# A minibinder against a Streptomyces CPCC domain protein

The binder covers a mixed surface on its target, a cysteine-rich CPCC domain-containing protein from Streptomyces. Strands present hydrophobic side chains alongside glutamates, a helical stretch adds aromatic rings, and loops offer exposed backbone and a histidine. All structures and outcomes here are computed, and none is confirmed by experiment.

Target sequence: MTFMAVRGSAEDGPYRCPCCGFVTLSERGAFEICNVCFWEDDGQDEHDASDVHGGPNHDLSLRQARQNFESIGACSEYCAQFVRDPLPEEHPDRSERYGTGTLYSWP

Starting minibinder, 93 residues: SMSMKNIVKAVKGLGLSKKQEEELLDILIEDRLRDEVRRIQKKGPDSNPVGELEKIKYDLDSPKFKDVHEKYPEFLSRIYEFLDNLIEVLEKQ

Predicted structure:
């Protein structure tokens, strides 16, 4: 499962951020930054949540980023200055629909 | 996507002169920065584009770019200037 990433197109979106769970992403796996927690979506998800990829999220695993969000409201302490509260429509229970994406091997 | 360190490593492997290396790095990194700006511009009014650009500057300051700072300081200076100019424009909106 090394090199597996979740992908999701804008046509099938929006999507939940894998870090904070709010419906903030227009695509999956396109390096979009979540406005709520500031996680940069490289396609990590449950399959590799404990791994450190060393990409745009540096030395953070998704698991650590989720814990950071729960405690400080952002994926990292540095990013806490850039975040915002979720909009009403970004709550999954208030969103009309959102996609889940598809797990793909790289490349 | 390819990291800036991977781009520098690939260019250094080509056996170019230092001037040719700097020119190619300038083209490749500027294209990547333009793509990042376009992504930022598509996200709409509830996004934080200044925050996204500050995050890029923070990434460039990380230890994974130490070799780039040591070997291509003038190139990185141009990138920081470009990012700072964009942040300034966006902060005036």
């Amino acid at each position: 499962m090394t090199f597996m990433a979740v992908r999701g197109s804008a046509e099938d979106g929006p999507y939940r951020c894998p870090c904070c769970g709010f419906v903030t992403l227009s695509e999956r796996g396109a390096f979009e930054i979540c406005n709520v927690c500031f996680w940069e979506d490289d396609g990590q998800d449950e399959h590799d949540a404990s791994d450190v990829h060393g990409g745009p999220n540096h030395d953070l695993s998704l698991r650590q980023a989720r814990q950071n969000f729960e405690s400080i409201g952002a994926c990292s302490e540095y990013c806490a200055q850039f975040v915002r509260d979720p909009l009403p429509e970004e709550h999954p229970d208030r969103s009309e629909r959102y996609g889940t994406g598809t797990l793909y091997s790289w490349p | 996507s390819m990291s800036m360190k991977n781009i520098v490593k690939a260019v250094k492997g080509l056996g170019l002169s230092k001037k040719q290396e700097e020119e190619l790095l300038d083209i490749l990194i500027e294209d990547r920065l333009r793509d990042e700006v376009r992504r930022i511009q598509k996200k709409g009014p509830d996004s934080n584009p200044v925050g996204e650009l500050e995050k890029i500057k923070y990434d460039l300051d990380s230890p994974k770019f130490k070799d780039v700072h040591e070997k291509y300081p003038e190139f990185l200076s141009r990138i920081y200037e470009f990012l700072d100019n964009l942040i300034e424009v966006l902060e005036k909106q």

At the start, binder helix 3 lies across target I33, F38, Y78 and F82, while the loop before it reaches target E32, R84 and L87. Each mutant is made from the running best and compared with it.

## Helix 3 at the target's histidine

Problem: Is binder mutation D59->T predicted to improve binding to the target?

Solution: No, predicted binding is far worse. Binder D59 rests against target H58 and hydrogen-bonds to it, whereas the threonine mutant cannot be placed reliably on the target. Losing the carboxylate and putting a beta-branched residue in a helix may both contribute. D59 stays.

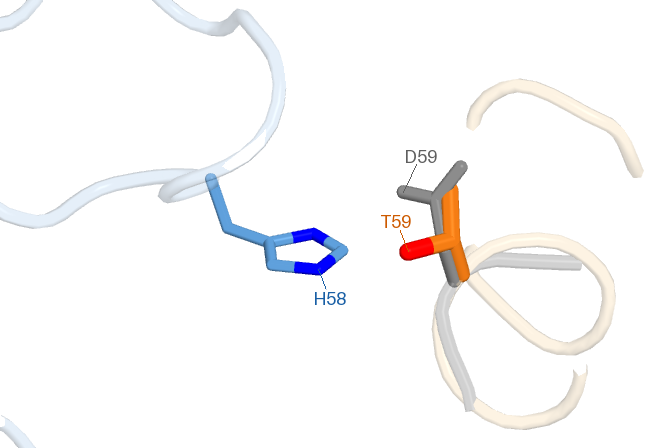
D59->T is laid onto the earlier design's pose, with the old side chain in gray, the new one in orange and target H58 in blue. Only one of the repeated predictions is pictured each time, with dashes for its possible hydrogen bonds; a bond that most other predictions lack is treated as absent in the text.

## Helix 2 and the following loop

Problem: Is predicted binding lower or higher after E36->K in the binder?

Solution: Higher. Binder E36, in helix 2, has no lasting target contact, but K36 forms a salt bridge with target E40. Binder K43 meanwhile stops leaning on target E32. The gain probably comes from offering a positive charge to an acidic patch. This mutant becomes the running best.

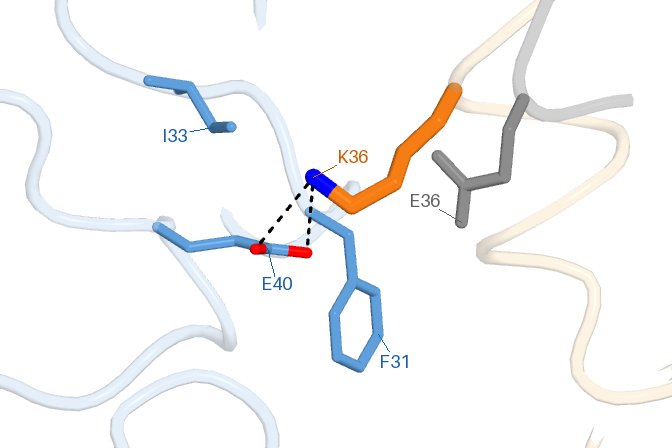
E36->K is shown with target F31, I33 and E40.

Problem: Is the binder expected to keep, gain or lose binding with E23->I?

Solution: It is expected to lose a great deal. Neither residue at this helix 2 position holds a target contact, and the only change is that binder K43 settles back against target E32. The contacts do not explain so large a drop. E23 is kept.

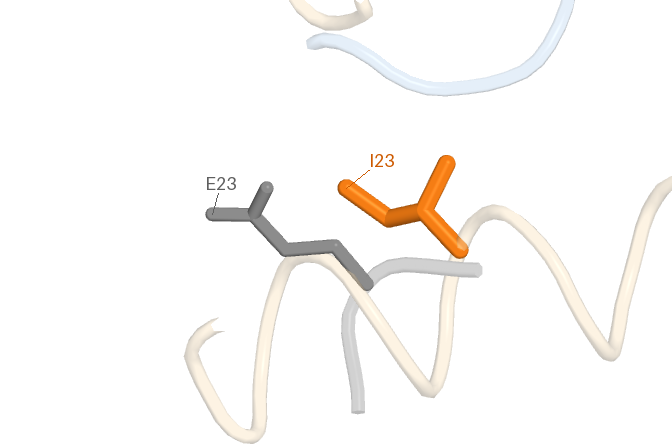
E23->I is shown with the old binder laid onto the new pose and no target residue near enough to draw.

Problem: Suppose the binder's S47->A mutant is up for ordering. Is it predicted to bind better or worse than the running best?

Solution: Worse; predicted binding drops. Binder S47 only grazes target N35, and alanine loses that touch. Around it, binder D46 leaves target R84 and L87 for N35, binder K43 trades its hydrogen bond to the target I33 backbone for a salt bridge with target E32, and binder R39 also meets E32. Serine may help hold this loop in shape, and it stays.

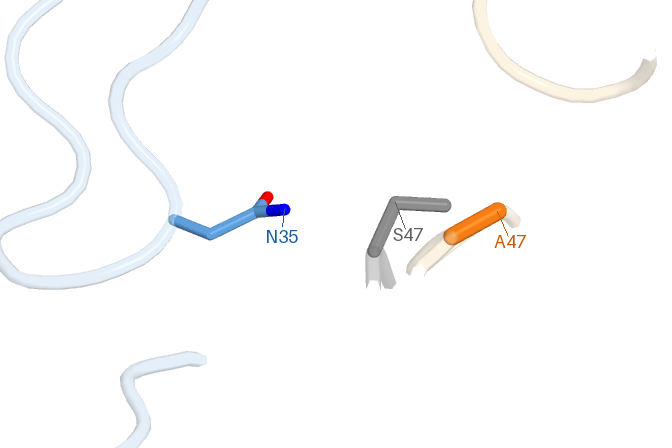
S47->A is shown beside target N35.

## Helix 3 against the target's helix

Problem: Does binder mutation Y58->I improve predicted binding?

Solution: No, it makes predicted binding far worse. Binder Y58 lies against target Y78, and with isoleucine no dependable bound arrangement emerges. A shorter aliphatic side chain probably cannot replace the broad contact between aromatic rings. Y58 remains.

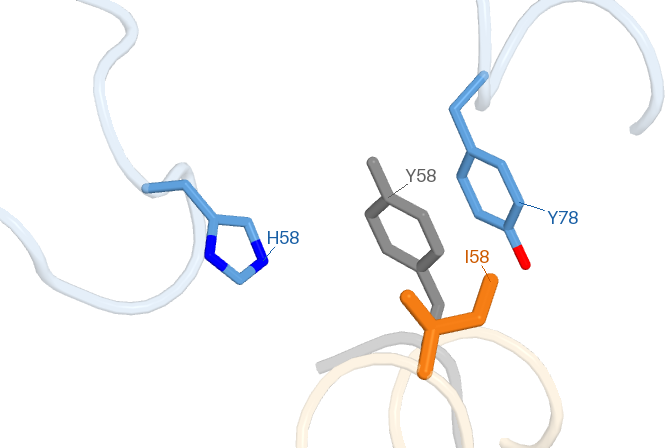
Y58->I is laid onto the earlier design's pose, with target H58 and Y78.

Problem: Is modelled binding lower or higher after Y58->V in the binder?

Solution: Much lower. The ring that meets target Y78 is again removed, and the binder's placement is again uncertain. Valine is smaller than isoleucine, and together they suggest that hydrophobicity without tyrosine's reach and shape is insufficient. The running best is unchanged.

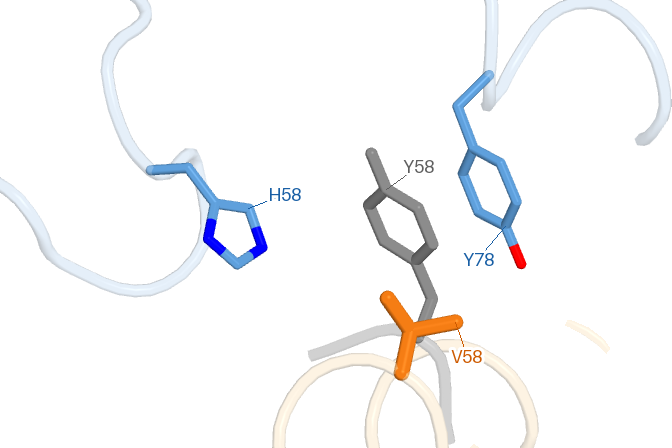
Y58->V is laid onto the earlier design's pose, with target H58 and Y78.

## Around the target's glycine loop

Problem: Should the binder be expected to keep, gain or lose binding with Q41->L + K64->E?

Solution: It is expected to gain. Binder position 41, in helix 2, has no stable target contact before or after. Loop position 64 skims target G54 and G55 as either lysine or glutamate. These contacts leave the gain unexplained, and neither mutation can take the credit alone. Both are carried forward.

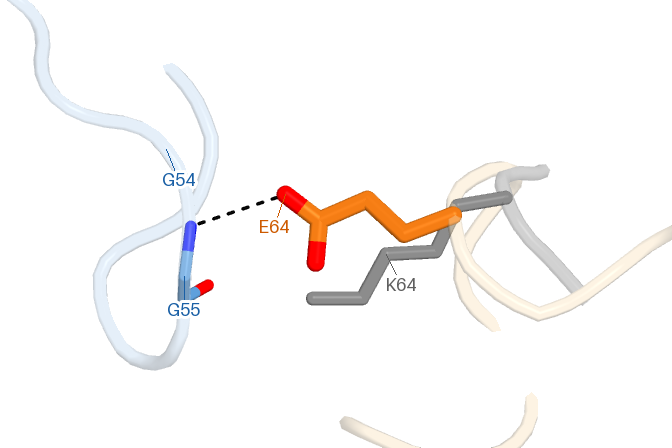
K64->E is shown with target G54 and G55.

Problem: Before an order is placed, is the binder's K5->A mutant predicted to bind better or worse than the running best?

Solution: Far better; predicted binding improves sharply. Binder K5, in helix 1, has no persistent partner, and A5 just brushes target G55. More happens elsewhere: binder S3 meets target F31, binder R39 forms a salt bridge with target E27, and binder D59 shifts its packing from target H58 to P56 while keeping the hydrogen bond to H58. Removing a long, charged side chain may let this edge sit closer. A5 joins the running best.

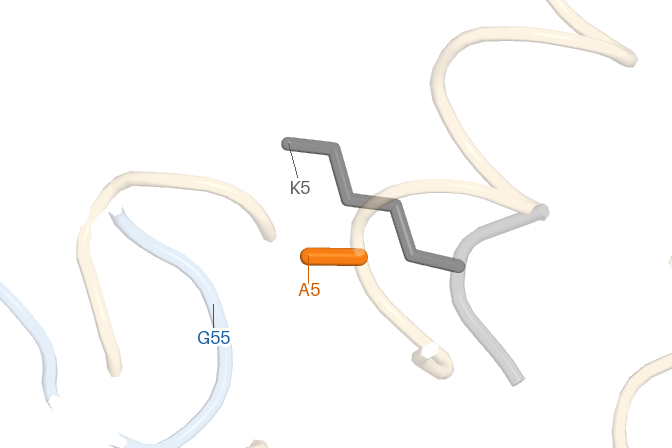
K5->A is shown with target G55.

## Along helix 3 and its flanking loops

Problem: Is binder mutation Y58->A predicted to improve binding?

Solution: No, predicted binding is far worse. In the running best, binder Y58 touches both target H58 and Y78. Alanine holds no target contact, and the binder adopts a different pose, which suggests that the ring helps fix its orientation. Y58 is retained.

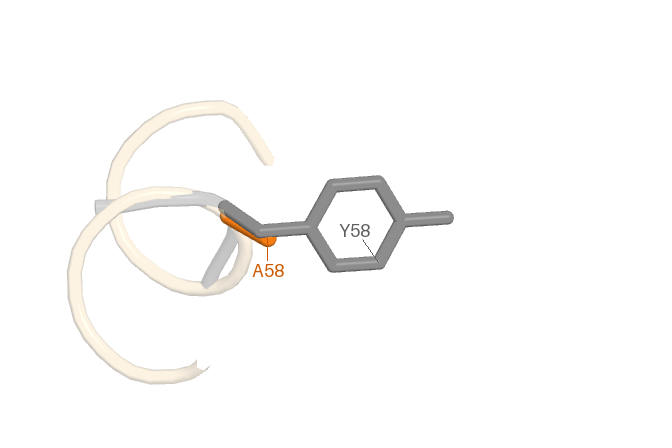
Y58->A is shown with the old binder laid onto the new pose and no target residue near enough to draw.

Problem: Is computed binding lower or higher after D59->E + S62->P in the binder?

Solution: Lower. Like aspartate, binder E59 touches target P56 and sits near the like charge of target E40, but it lacks the hydrogen bond to target H58. Binder P62 presses against that histidine, which S62 only grazed. Binder S3, N48 and the Y58 backbone gain contacts with target P56, F38 and H58, respectively. The lost side-chain hydrogen bond may outweigh these additions, though proline could also strain the loop. Neither mutation is kept.

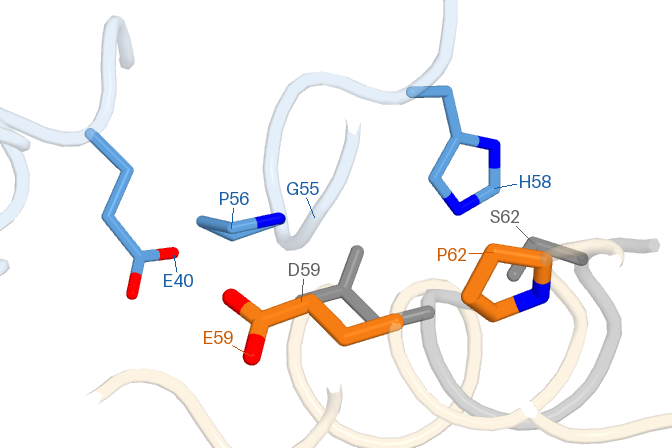
D59->E + S62->P is shown with target E40, G55, P56 and H58.

Problem: With N48->I + G51->W, is the binder expected to keep, gain or lose binding?

Solution: It is expected to lose heavily. Binder N48 hydrogen-bonds from its loop to the backbone of target F82, and G51 in helix 3 lightly touches target F38 and F82. The mutant yields no trustworthy pose. Isoleucine's side chain cannot make that bond and tryptophan may not fit, but their effects cannot be separated. Both are dropped.

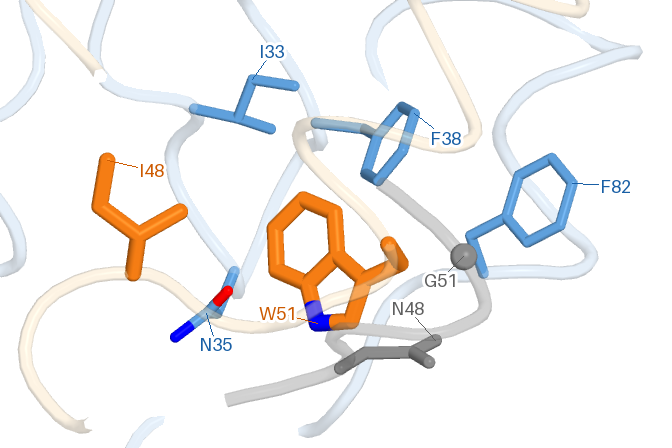
N48->I + G51->W is shown with target I33, N35, F38 and F82.

## Across the target's strands

Problem: As a candidate for ordering, is the binder's E52->R mutant predicted to bind better or worse than the running best?

Solution: Far worse; predicted binding falls steeply. Binder E52, in helix 3, lies against target I33 and F38. Arginine preserves this and adds hydrogen bonds to target N35 and the I33 backbone. However, binder K43 loses its own bond to that backbone and turns to target E32, while binder D46 releases target R84 and L87. Binder S3 gains a contact with target P56, but the disturbance to the K43 and D46 loop appears to cost more than the additions return. E52 stays.

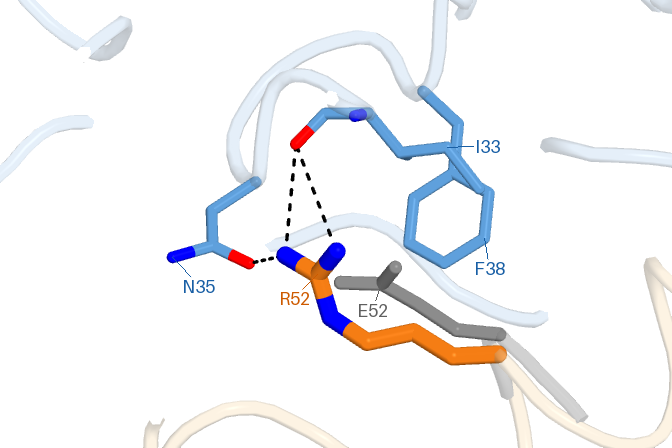
E52->R is shown with target I33, N35 and F38.

Problem: Does S3->L + R32->Y in the binder improve modelled binding?

Solution: No, it makes modelled binding worse. Binder S3 rests on target F31, and binder R32 skims target A30 and F31. Neither replacement keeps a contact. The salt bridge from binder R39 to target E27 also goes, as does the contact of binder D59 with target P56. This edge seems to loosen, though either mutation could be responsible. The running best stands.

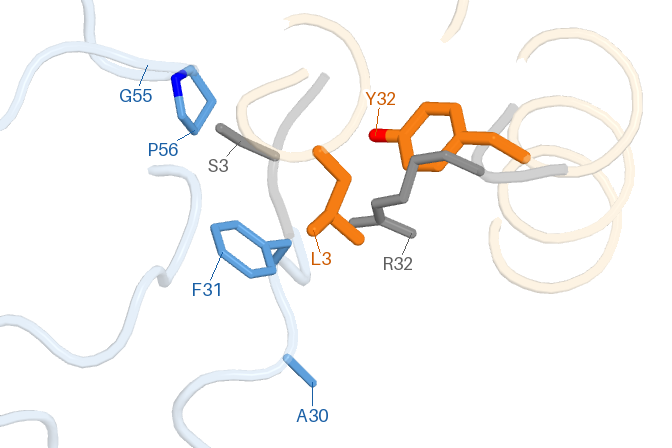
S3->L + R32->Y is shown with target A30, F31, G55 and P56.

Problem: After R39->K + E52->I in the binder, is predicted binding lower or higher?

Solution: Lower. Binder K39 hydrogen-bonds to the backbone of target A30, replacing arginine's salt bridge with target E27. Binder I52 still covers target I33 and F38, but binder K43 moves from the target backbone at I33 to that at T24. Binder K55 also shifts from target I33 to Y78, and binder S3 picks up target P56. The lost salt bridge and displaced K43 are plausible costs, with neither mutation isolated. Neither is adopted.

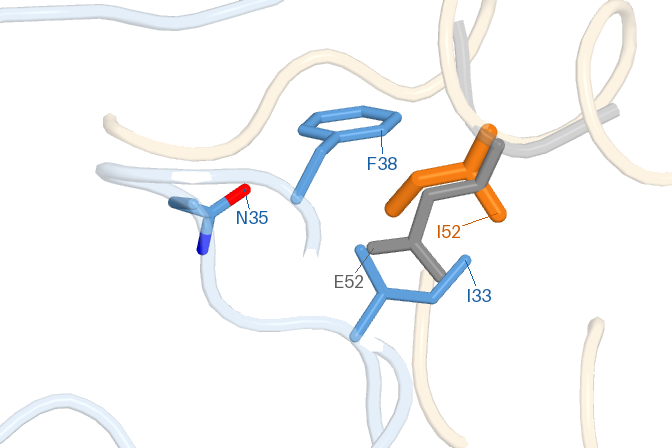
E52->I is shown with target I33, N35 and F38.

## The target's helix and the binder's periphery

Problem: Is the binder's N48->L + Y58->M mutant expected to keep, gain or lose binding?

Solution: A large loss is expected. The mutations remove the amide that bonds to the target F82 backbone and the ring that meets target H58 and Y78, and the complex can no longer be modelled with confidence. This fits the other Y58 mutants, although leucine may share the blame. N48 and Y58 remain.

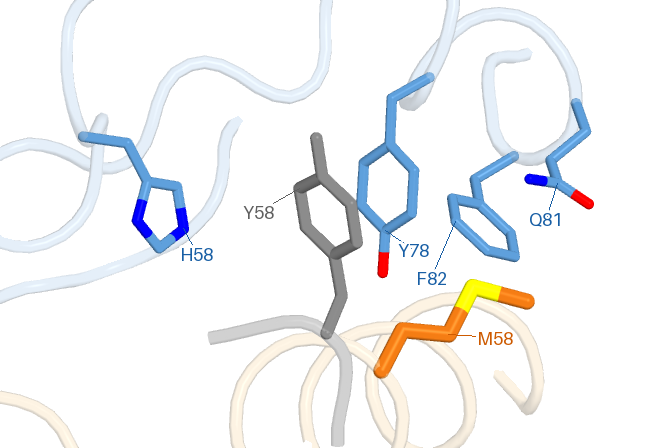
Y58->M is shown with target H58, Y78, Q81 and F82.

Problem: If the binder's S77->D mutant is ordered, should it be expected to bind better or worse than the running best?

Solution: Neither; predicted binding is about the same. Binder position 77, in helix 5, makes no sustained target contact as serine or aspartate, so the added charge presumably has little to act on. The running best keeps S77.

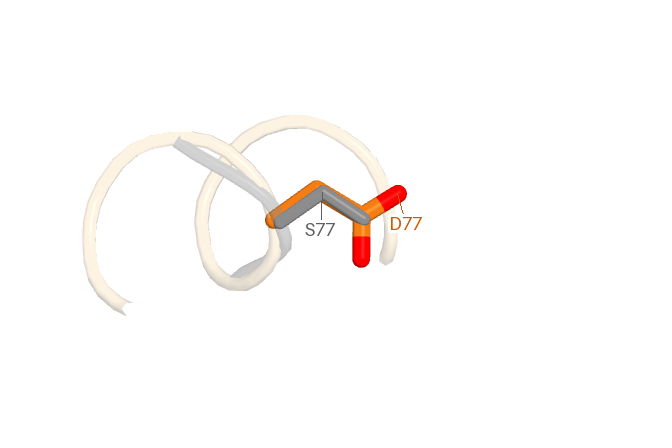
S77->D is shown with no target residue near enough to draw.

## The contact face of helix 3

Problem: Is binder mutation E52->F predicted to improve binding?

Solution: No, predicted binding is far worse. Phenylalanine keeps the contacts with target I33 and F38 and reaches N35, while binder K36 gains a bond to the target F31 backbone and binder K55 meets target F38. Yet binder K43 leaves the target I33 backbone for a salt bridge with E32, and binder D59 loses its hydrogen bond to target H58. Every mutant that replaces E52 loses the same K43 bond, suggesting that glutamate helps position the lysine. E52 is kept.

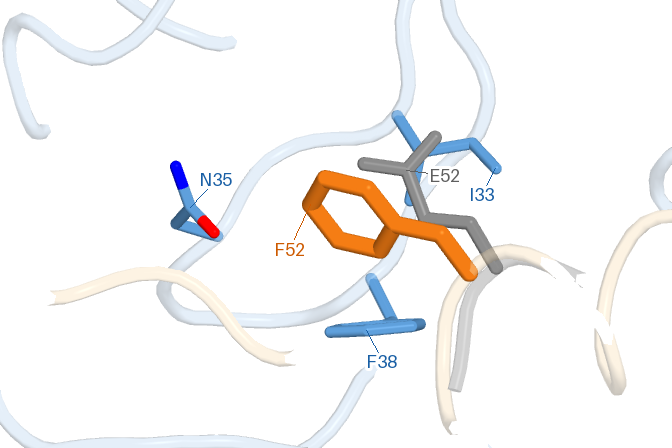
E52->F is shown with target I33, N35 and F38.

Problem: Is computed binding lower or higher after D59->P in the binder?

Solution: Much lower. Proline still touches target P56 and removes the like charge near target E40, but it cannot hydrogen-bond to target H58 as aspartate does. Binder Y58 also parts from target Y78, and binder E64 loses its bond to the target G55 backbone. New contacts from binder N48 and K55 to target F38, and from K55 to target N57, do not compensate. Proline may also distort helix 3. D59 stays.

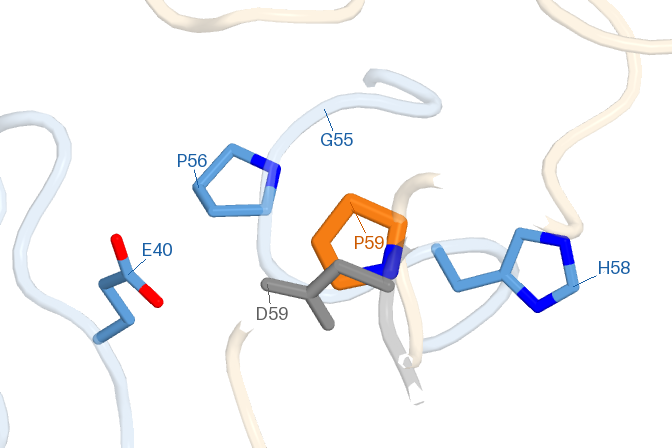
D59->P is shown with target E40, G55, P56 and H58.

Problem: Is the binder expected to keep, gain or lose binding with K55->Y?

Solution: It is expected to lose binding. Binder K55 lies along target I33 and C79, hydrogen-bonds to the target P56 backbone and forms a salt bridge with target E40. Tyrosine keeps all but the salt bridge and spreads over target F38, P56 and Y78. Binder S3, A5 and Y58 gain contacts along the target's glycine loop, but binder D59 loses its bond to target H58. The extra packing apparently cannot repay the lost polar pairings, and K55 remains.

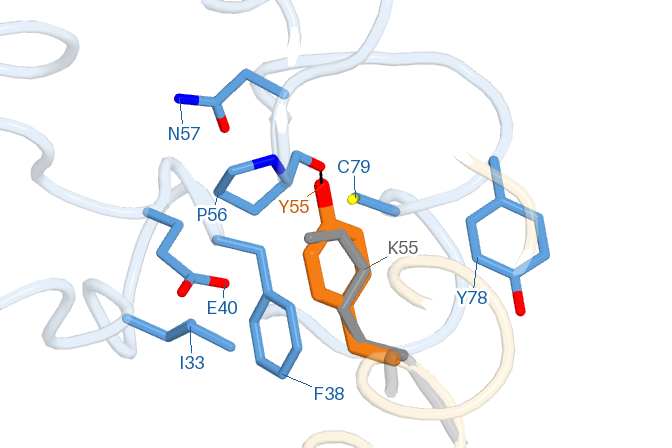
K55->Y is shown with target I33, F38, E40, P56, N57, Y78 and C79.

## The whole interface

The best design overall carries K5->A + E36->K + Q41->L + K64->E and is predicted to bind far better than the start, with a confidently modelled interface.

Final sequence: SMSMANIVKAVKGLGLSKKQEEELLDILIEDRLRDKVRRILKKGPDSNPVGELEKIKYDLDSPEFKDVHEKYPEFLSRIYEFLDNLIEVLEKQ

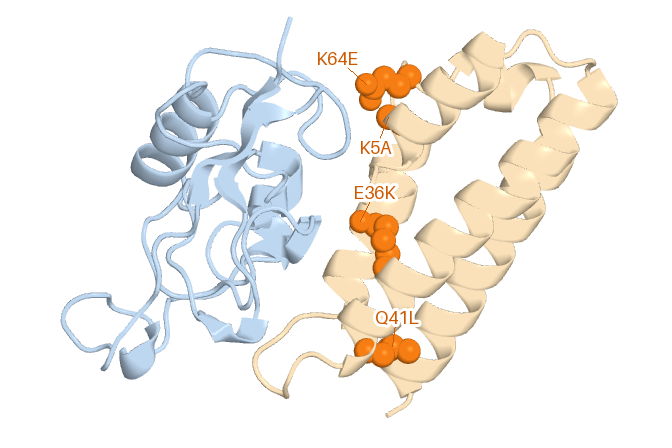
The final complex is shown with the target in pale blue, the binder in pale orange and the side chains that differ from the start as orange spheres.

The predictions favor an interface carried by binder helix 3. It needs tyrosine at 58 against target H58 and Y78, aspartate at 59 bonded to target H58, lysine at 55 paired with target E40, and glutamate at 52 over target I33 and F38. In the preceding loop, they favor binder K43 and N48 bonded to the target backbone, D46 against target R84 and L87, and serine at 47.

Around this core, they favor positive side chains at binder 36 and 39, facing target E40 and E27, and small residues at binder 3 and 5. The evidence for positions 3, 39 and 48 comes from contacts and paired mutations. Binder L41 and E64 are favored together, and E23 over isoleucine, for reasons the contacts do not reveal.

The predictions argue against aliphatic replacements at binder 58, threonine or proline at 59, and arginine or phenylalanine at 52. Above all, they disfavor gaining extra packing at the expense of an existing salt bridge or hydrogen bond, including one made by a neighboring residue.